The binder covers a patch of acylphosphatase where a glycine-rich loop runs into a helix bearing an arginine. An exposed tryptophan lies to one side, and the phenylalanine that ends the chain lies to the other.

The target sequence is: MNQTKPVKKHVYISGRVQGVGFRSFLKSNAARIGINGWVKNLPDGRVEAVFAGEKEKVARILQLAKEGPAWARVDNIEEEDQPYKNDYNGFKIKF

The starting design, an 83-residue minibinder, is: QNLDEYYFMFDQANDVLELALKSKDEEKIKNFAKSKIKKIKKKLGNLSKKTLKKFLSKVLKDLDIDDEELKEKVAKIMMEALN

Structure prediction before any mutation:
């Protein structure tokens, strides 16, 4: 059965991913697609994000994250499913 | 219009905002902002100063923070560092 219930993915993005517009790229695309959650830079150089929304929309933002903005080089994305709890209002850059 | 320049500038502005959230040392914030503006000018040197100012102004207006006073402080500091 095709499920329309929202999903939540917690991800860690590795590579040349900080200082290249990645957080802004994700925020802009998440807003356009209709994804809730957040994105932040980690002290270890990775980008951490949570994408929450419809399964197909989350798959779309994950594909965009794999591509990254023009000056990024994405080496790896670690993904972890999490229980959806409707905890987010919009998509925000966290600190 | 190339969105990559906008995204890049937004990331620099968010770094300054993060420092301003965690520190009240205004001189430290101003020096950090100057370093970010230097990075912007180096990376986006193919854009005119007018275009840089226009993009940066929009980026600073779009900062997503509830504290309007801090948002205006960061915006003022970064625009001053640009010129």
């Amino acid at each position: 059965m095709n499920q329309t219930k929202p999903v939540k993915k917690h991800v860690y993005i590795s590579g040349r991913v900080q200082g290249v517009g990645f957080r802004s790229f994700l925020k802009s695309n998440a807003a356009r697609i209709g994804i809730n959650g957040w994105v932040k830079n980690l002290p270890d150089g990775r980008v951490e994000a949570v994408f929450a929304g419809e399964k197909e929309k989350v798959a779309r933002i994950l594909q965009l994250a794999k591509e990254g903005p023009a000056w990024a080089r994405v080496d790896n994305i670690e993904e972890e499913d999490q229980p959806y709890k409707n905890d987010y209002n919009g998509f925000k850059i966290k600190f | 219009q190339n969105l990559d320049e906008y995204y890049f500038m937004f990331d620099q502005a968010n770094d300054v905002l993060e420092l301003a959230l965690k520190s009240k040392d205004e001189e430290k914030i101003k020096n950090f902002a100057k370093s970010k503006i230097k990075k912007i000018k180096k990376k986006l040197g193919n854009l005119s100063k007018k275009t840089l100012k226009k993009f940066l102004s929009k980026v600073l207006k779009d900062l997503d923070i509830d504290d309007e006073e801090l948002k205006e402080k960061v915006a003022k500091i970064m625009m001053e560092a640009l010129n």

All structures and binding effects described here are inferred by computation, not observed in experiments. The binder's first helix supplies most of the contacts, running from target W71 past R23 to F95. Each variant is made from the best design so far, called the parent, and compared with it. Substitutions always refer to the binder.

The first variant is D4A+D11N. Binder D4 rests against target A70 and W71 and hydrogen-bonds to the A70 backbone, while D11 bonds to the backbone of target G21 and forms a salt bridge with R23. By the model, the variant is far less likely to bind. It has no reliable predicted pose, so the loss of the carboxylate interactions is a plausible cause that cannot be assigned to either position.

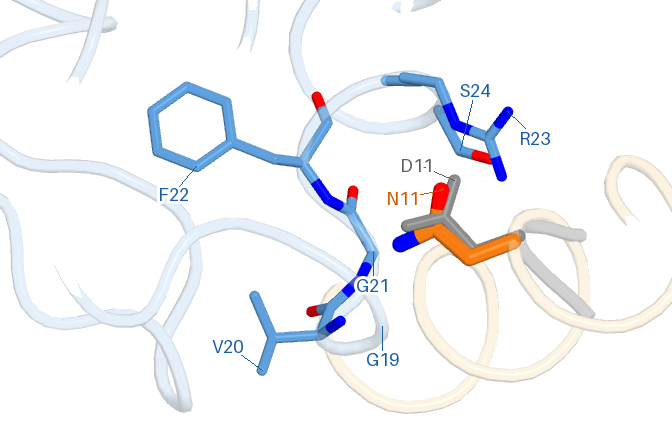
D11N is overlaid on the parent's pose beside target G19 through S24, with the old side chain gray, the new one orange and target residues blue. Throughout, dashed lines are the polar contacts of just the one model drawn; the discussion ignores those that don't recur across predictions.

D15E+L17W lengthens an aspartate that pairs with target R23 and enlarges a leucine that touches target F95. Predicted binding becomes much less likely, and the complex has no dependable arrangement. Glutamate keeps the charge, which suggests trouble with its reach or with the bulk of tryptophan.

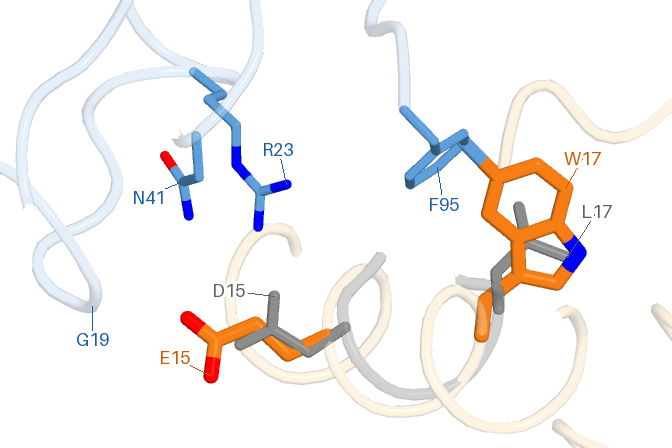
D15E+L17W is shown with target G19, R23, N41 and F95.

In D4I+K43V, branched hydrophobic residues replace the aspartate bonded to target A70 and a second-helix lysine lying against target W71. The model finds this variant less likely to bind. Both new residues still touch W71, but I4 meets A70 without a hydrogen bond, and nonpolar contact may be a poor replacement for it.

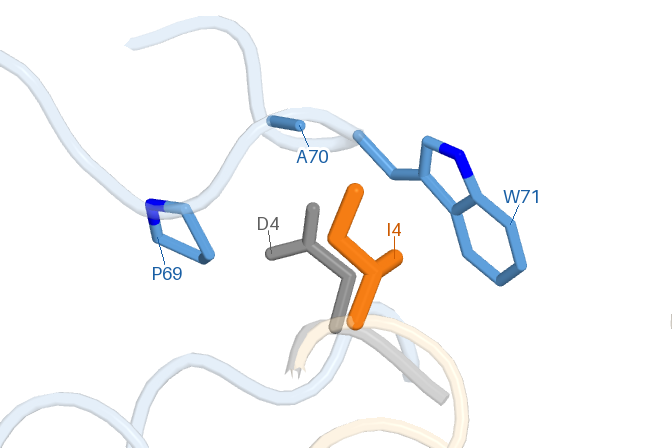
D4I is shown beside target P69, A70 and W71.

Q12V+D15Y alters a glutamine that grazes target G19 and the aspartate paired with target R23. The result is far less likely to bind, by the model, and cannot be placed with confidence. Tyrosine cannot supply the salt bridge, although valine may contribute to the loss too.

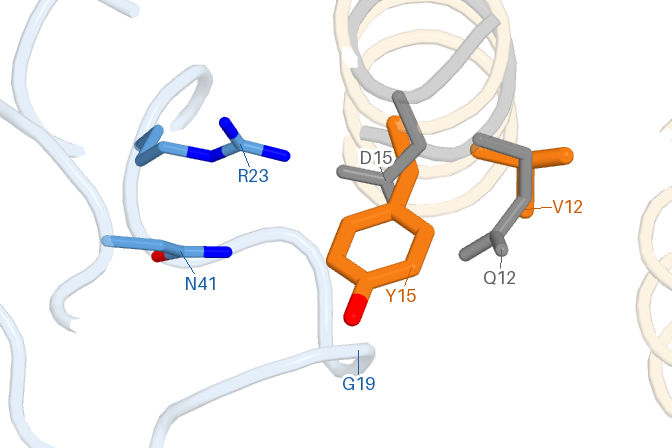
Q12V+D15Y is shown with target G19, R23 and N41.

K24G+S57K changes a loop residue and a third-helix residue, neither in steady contact with the target. By the model, this variant is far more likely to bind, and it becomes the parent. The contacts do not explain the gain: neither new residue engages the target, and a backbone hydrogen bond from binder Y7 to target S24 disappears. Glycine might ease a turn in the binder, or lysine might favor its helix.

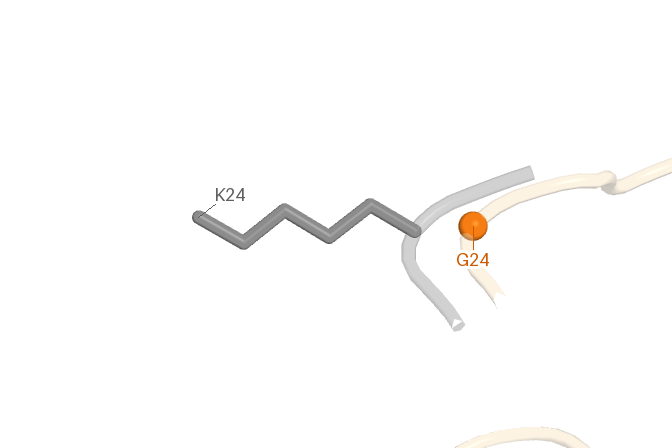
K24G is shown with no target residue close enough to draw.

D4L+K22R replaces the aspartate at target A70 and W71, along with a lysine that only brushes target F95. Binding is less likely in the model. Binder R22 remains marginal, and L4 keeps the packing but loses the A70 hydrogen bond, as isoleucine does. A bond that the parent makes from Q12 to the target G19 backbone also goes, so lost polar contacts may account for the decline.

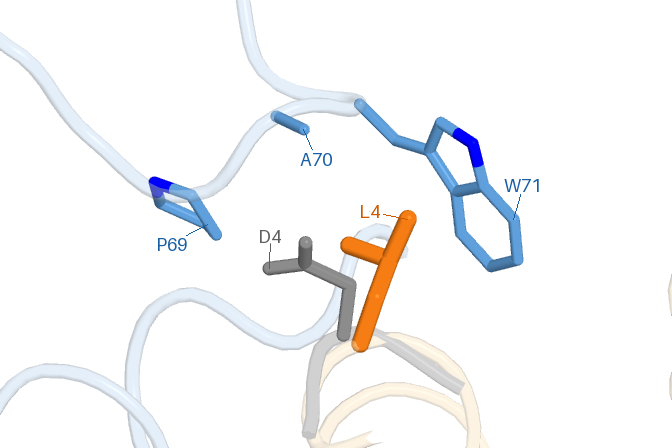
D4L is shown beside target P69, A70 and W71.

L19F+K57S enlarges a first-helix leucine and restores the original serine at 57, both positions lacking steady target contact. The model rates the pair much less likely to bind. The new residues also stay off the interface, but binder D64 loses its packing and salt bridge with target K27, while E18 gains a salt bridge to target R23. Either substitution could be acting indirectly through the binder's fold.

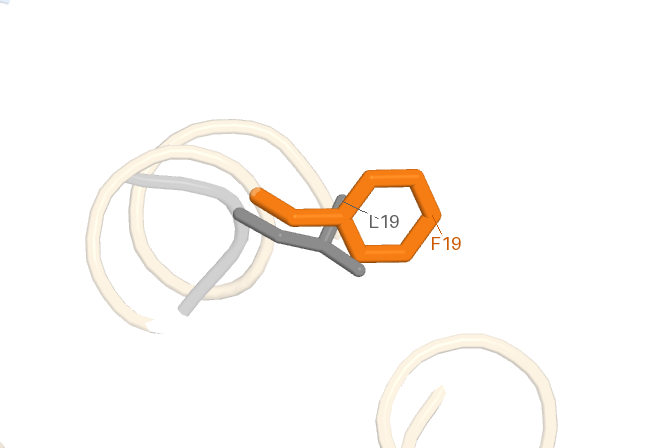
L19F is shown without target residues, as none lies near enough.

E5D+L52I shortens a glutamate that skims target W71 and reshapes a third-helix leucine with no lasting target contact. The variant is about as likely to bind as the parent, by the model, and is not kept. D5 still skims W71 and I52 stays off the target, as one might expect of conservative changes outside the main interface.

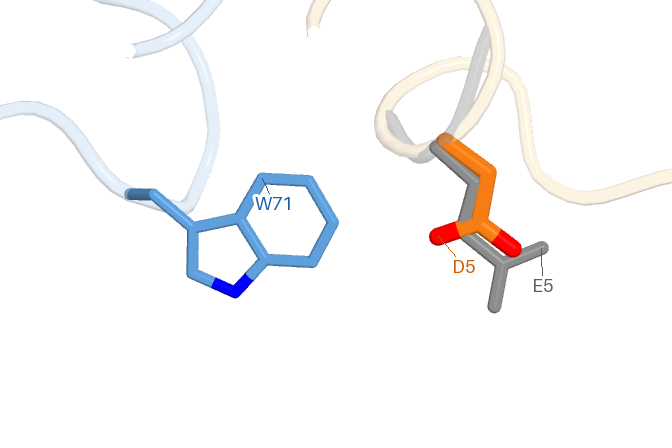
E5D is shown near target W71.

D4E+F10H extends the acid bonded to target A70 and replaces a phenylalanine resting on target S24. The model judges it more likely to bind, and both substitutions pass into the new parent. E4 keeps the backbone bond and the contacts with target A70 and W71 while also reaching P69. H10 still lies against target S24 and now hydrogen-bonds to it. Each adds an interaction, so either or both may be responsible.

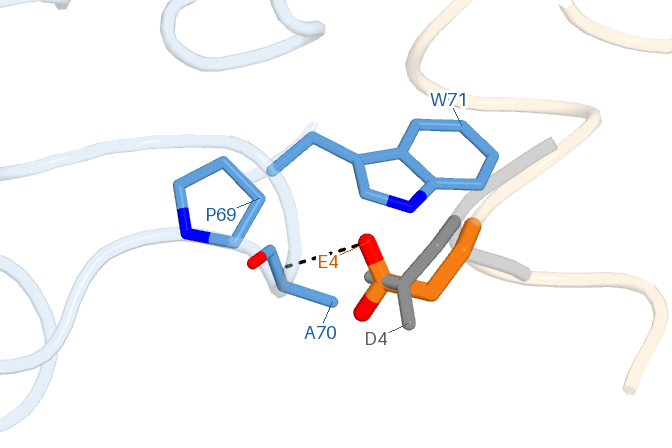
D4E is shown beside target P69, A70 and W71.

D11H+D15F puts rings in place of both aspartates that pair with target R23. In this parent, D11 also bonds to the backbone of target G19, V20 and G21. Modelled binding is far less likely, and no trustworthy pose emerges. A loop's backbone NH groups can cradle a small carboxylate, a role that histidine probably cannot fill, and phenylalanine offers the arginine no countercharge.

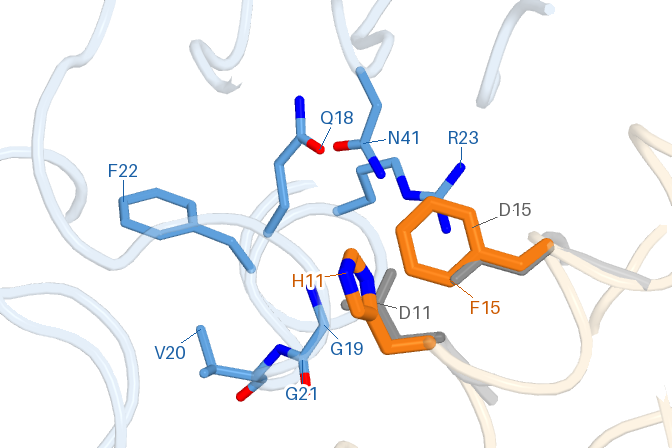
D11H+D15F is overlaid on the parent's pose, with target Q18 through R23 and N41.

Y7H+Q12H changes the tyrosine lying across target G21, S24, F25 and S28, and the glutamine bonded to target G19. This variant is much less likely to bind, according to the model. H7 gains a hydrogen bond to S24 but no longer reaches S28, and H12 hardly meets G19. Binder D11 also loses its bonds to target G19 and V20, and E4 leaves target P69, suggesting that the helix sits less snugly.

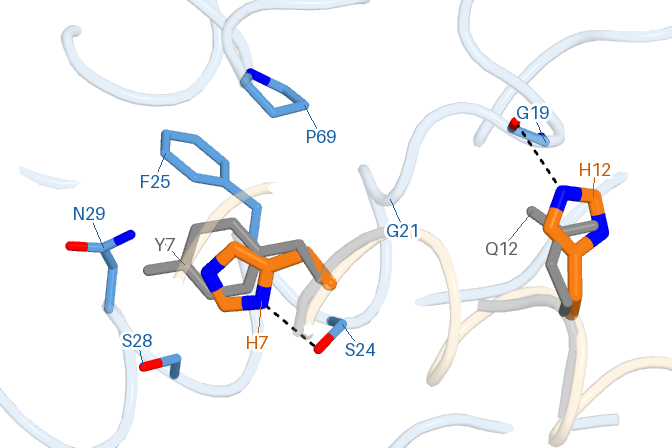
Y7H+Q12H is shown with target residues including G19, G21, S24, F25 and S28.

H10I+E18D removes the histidine bonded to target S24 and shortens a glutamate lying against target F95. The computed likelihood of binding falls sharply. D18 still touches F95, but I10 makes only glancing contact with S24. Binder F8 and L44 also lose touch with target V20 and W71, respectively, so the cost may be spread across the interface.

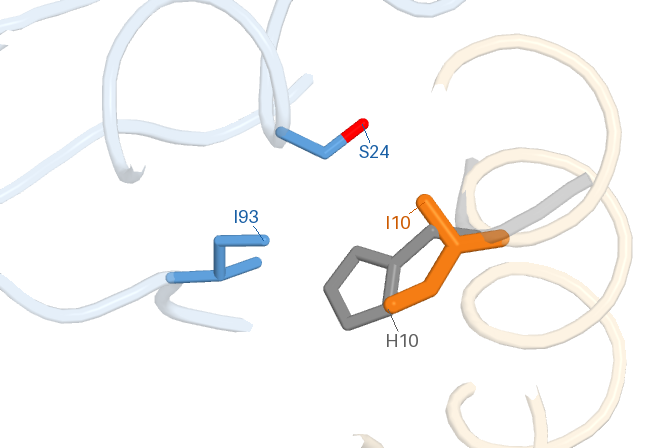
H10I is shown with target S24 and I93.

D11G+D15P again replaces the aspartates that engage target R23 and, through D11, the glycine-rich loop. By the model, binding is far less likely, with no settled placement. Besides removing both charges, these substitutions may weaken the first helix, since glycine is flexible and proline interrupts helical hydrogen bonding.

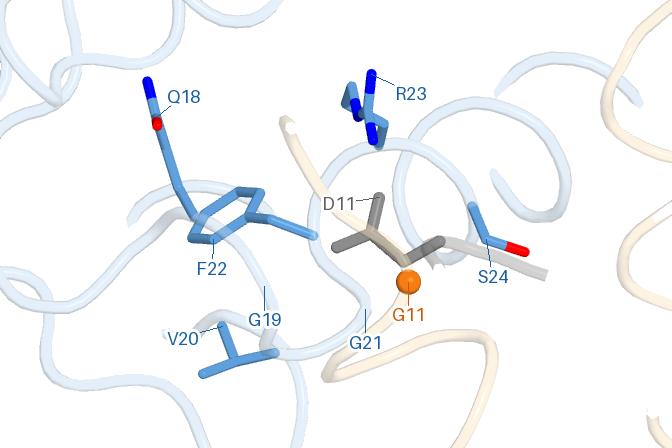
D11G is overlaid on the parent's pose beside target Q18 through S24.

N14D+K43G changes an asparagine touching target I93 and F95 and the lysine on target W71. The model sees about the same likelihood of binding, and the parent stays. D14 keeps only the F95 contact, G43 leaves the target, and H10 loses its hydrogen bond to target S24. New contacts may compensate: binder D11 meets target G19, and binder D64 touches target K92 and bonds to the I93 backbone.

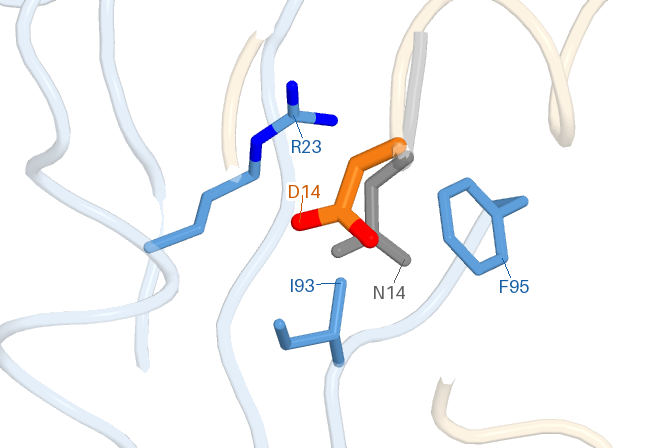
N14D is shown with target R23, I93 and F95.

L17V+E18L alters neighbors that both lie against target F95. The variant comes out far less likely to bind in the model, although both new residues retain that contact. The backbone partners of binder D11 shift from target G19 and V20 to F22 and S24, and D64 loses a salt bridge to target K92. Changed packing around F95 may be displacing the helix.

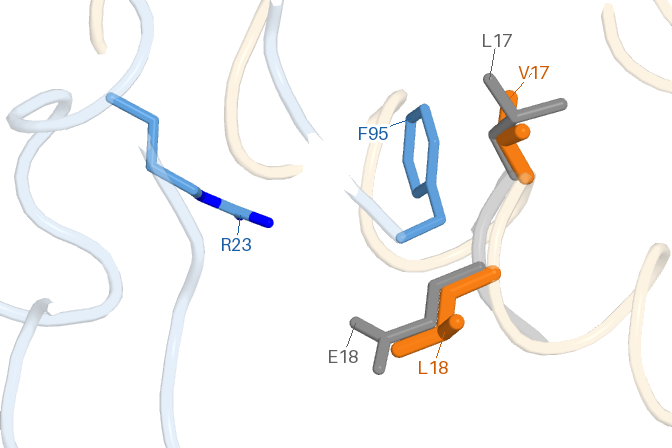
L17V+E18L is shown with target R23 and F95.

E4D+D11S shortens the glutamate that reaches target P69 and replaces the aspartate held by the target's loop and R23. The model makes this pair much less likely to bind. D4 keeps its bond to target A70 but gives up P69. S11 retains only a backbone hydrogen bond with R23, losing the salt bridge and the loop bonds. That looks like the larger loss, though the two substitutions are not tested separately.

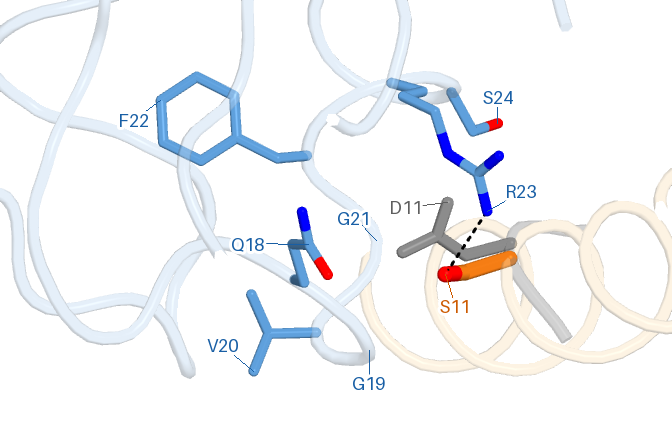
D11S is shown beside target Q18 through S24.

D11Q+L21H puts a longer, neutral amide in place of that same aspartate, and histidine in place of a leucine on target F95. Binding is again far less likely by the model, which offers no reliable pose. Glutamine probably suits the loop in neither size nor charge, and histidine may be a poorer partner for the phenyl ring.

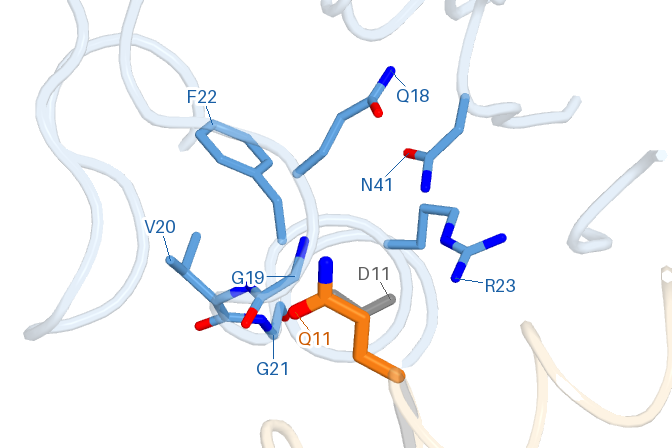
D11Q is overlaid on the parent's pose, with target Q18 through R23 and N41.

Q12N+K43Q shortens the amide bonded to target G19 and removes the charge from the residue on target W71. This variant is more likely to bind, by the model, and becomes the parent. N12 keeps the backbone bond and now also rests against G19, while Q43 preserves the W71 contact. Binder D11 gains a bond to the target F22 backbone, D15 a hydrogen bond to target N41, and E18 a salt bridge to target R23. The shorter amide may let the helix settle closer, but Q43 could share the credit.

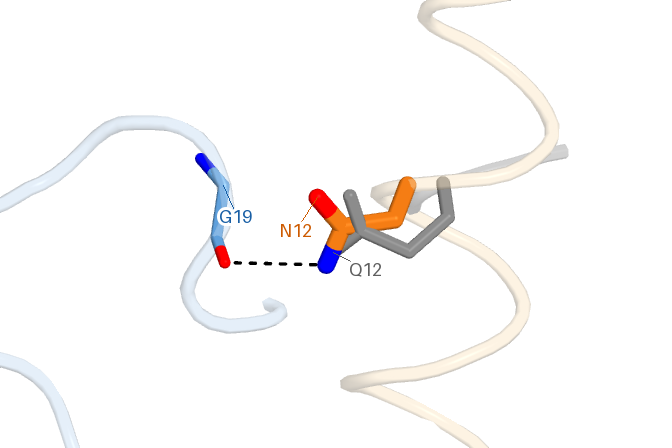
Q12N is shown beside target G19.

Y7D+L17V shrinks the tyrosine spanning target G21, S24, F25 and S28, and the leucine on target F95. The model finds binding less likely. V17 still touches F95, and D7, like histidine before it, bonds to S24 but falls short of S28. Binder E4 loses its contact with target P69 and its bond to A70, and E18 loses its salt bridge to target R23. The tyrosine's broad ring may help to position the helix, though valine may also be at fault.

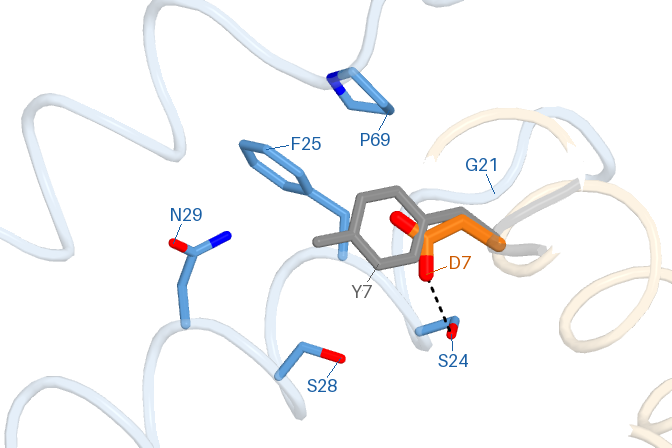
Y7D is shown with target G21, S24, F25, S28, N29 and P69.

The best design overall carries D4E+F10H+Q12N+K24G+K43Q+S57K and is, by the model, far more likely to bind than the starting design, with a confidently predicted interface.

Its sequence is: QNLEEYYFMHDNANDVLELALKSGDEEKIKNFAKSKIKKIKKQLGNLSKKTLKKFLKKVLKDLDIDDEELKEKVAKIMMEALN

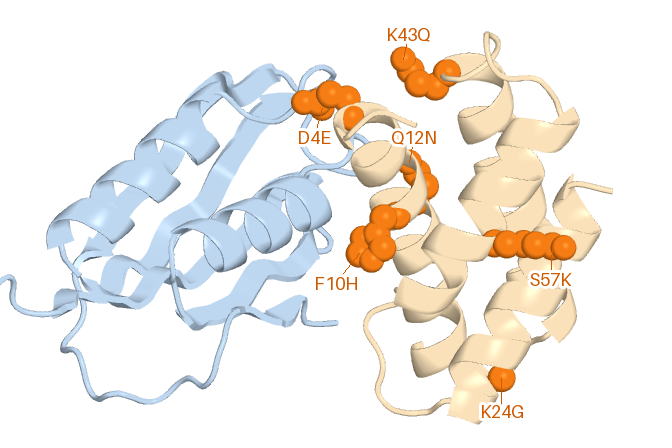
The whole final complex is shown with the target pale blue, the binder pale orange and the side chains that differ from the start as orange spheres.

Against this target, the predictions favor a helix with an acidic center. Binder D11 bonds to the target backbone from G19 to F22 and joins D15 and E18 around target R23. Every variant that replaces D11 or D15 is far less likely to bind in the model, though each carries two substitutions. Close by, the favored design has a small amide at 12 against target G19, a histidine at 10 on target S24, and a large aromatic residue at 7 along the target helix.

On one flank, the predictions favor an acid at binder position 4 that can bond to the target A70 backbone, with glutamate also reaching P69, while binder F8, Q43 and L44 gather around target W71. On the other, binder N14, L17, E18 and L21 surround target F95, and D64 pairs with target K27. Away from the interface, binder G24 and K57 are worth keeping together. The predictions argue against neutralizing or enlarging the central aspartates, putting a purely hydrophobic residue at 4, shrinking Y7, or replacing the leucines that meet F95.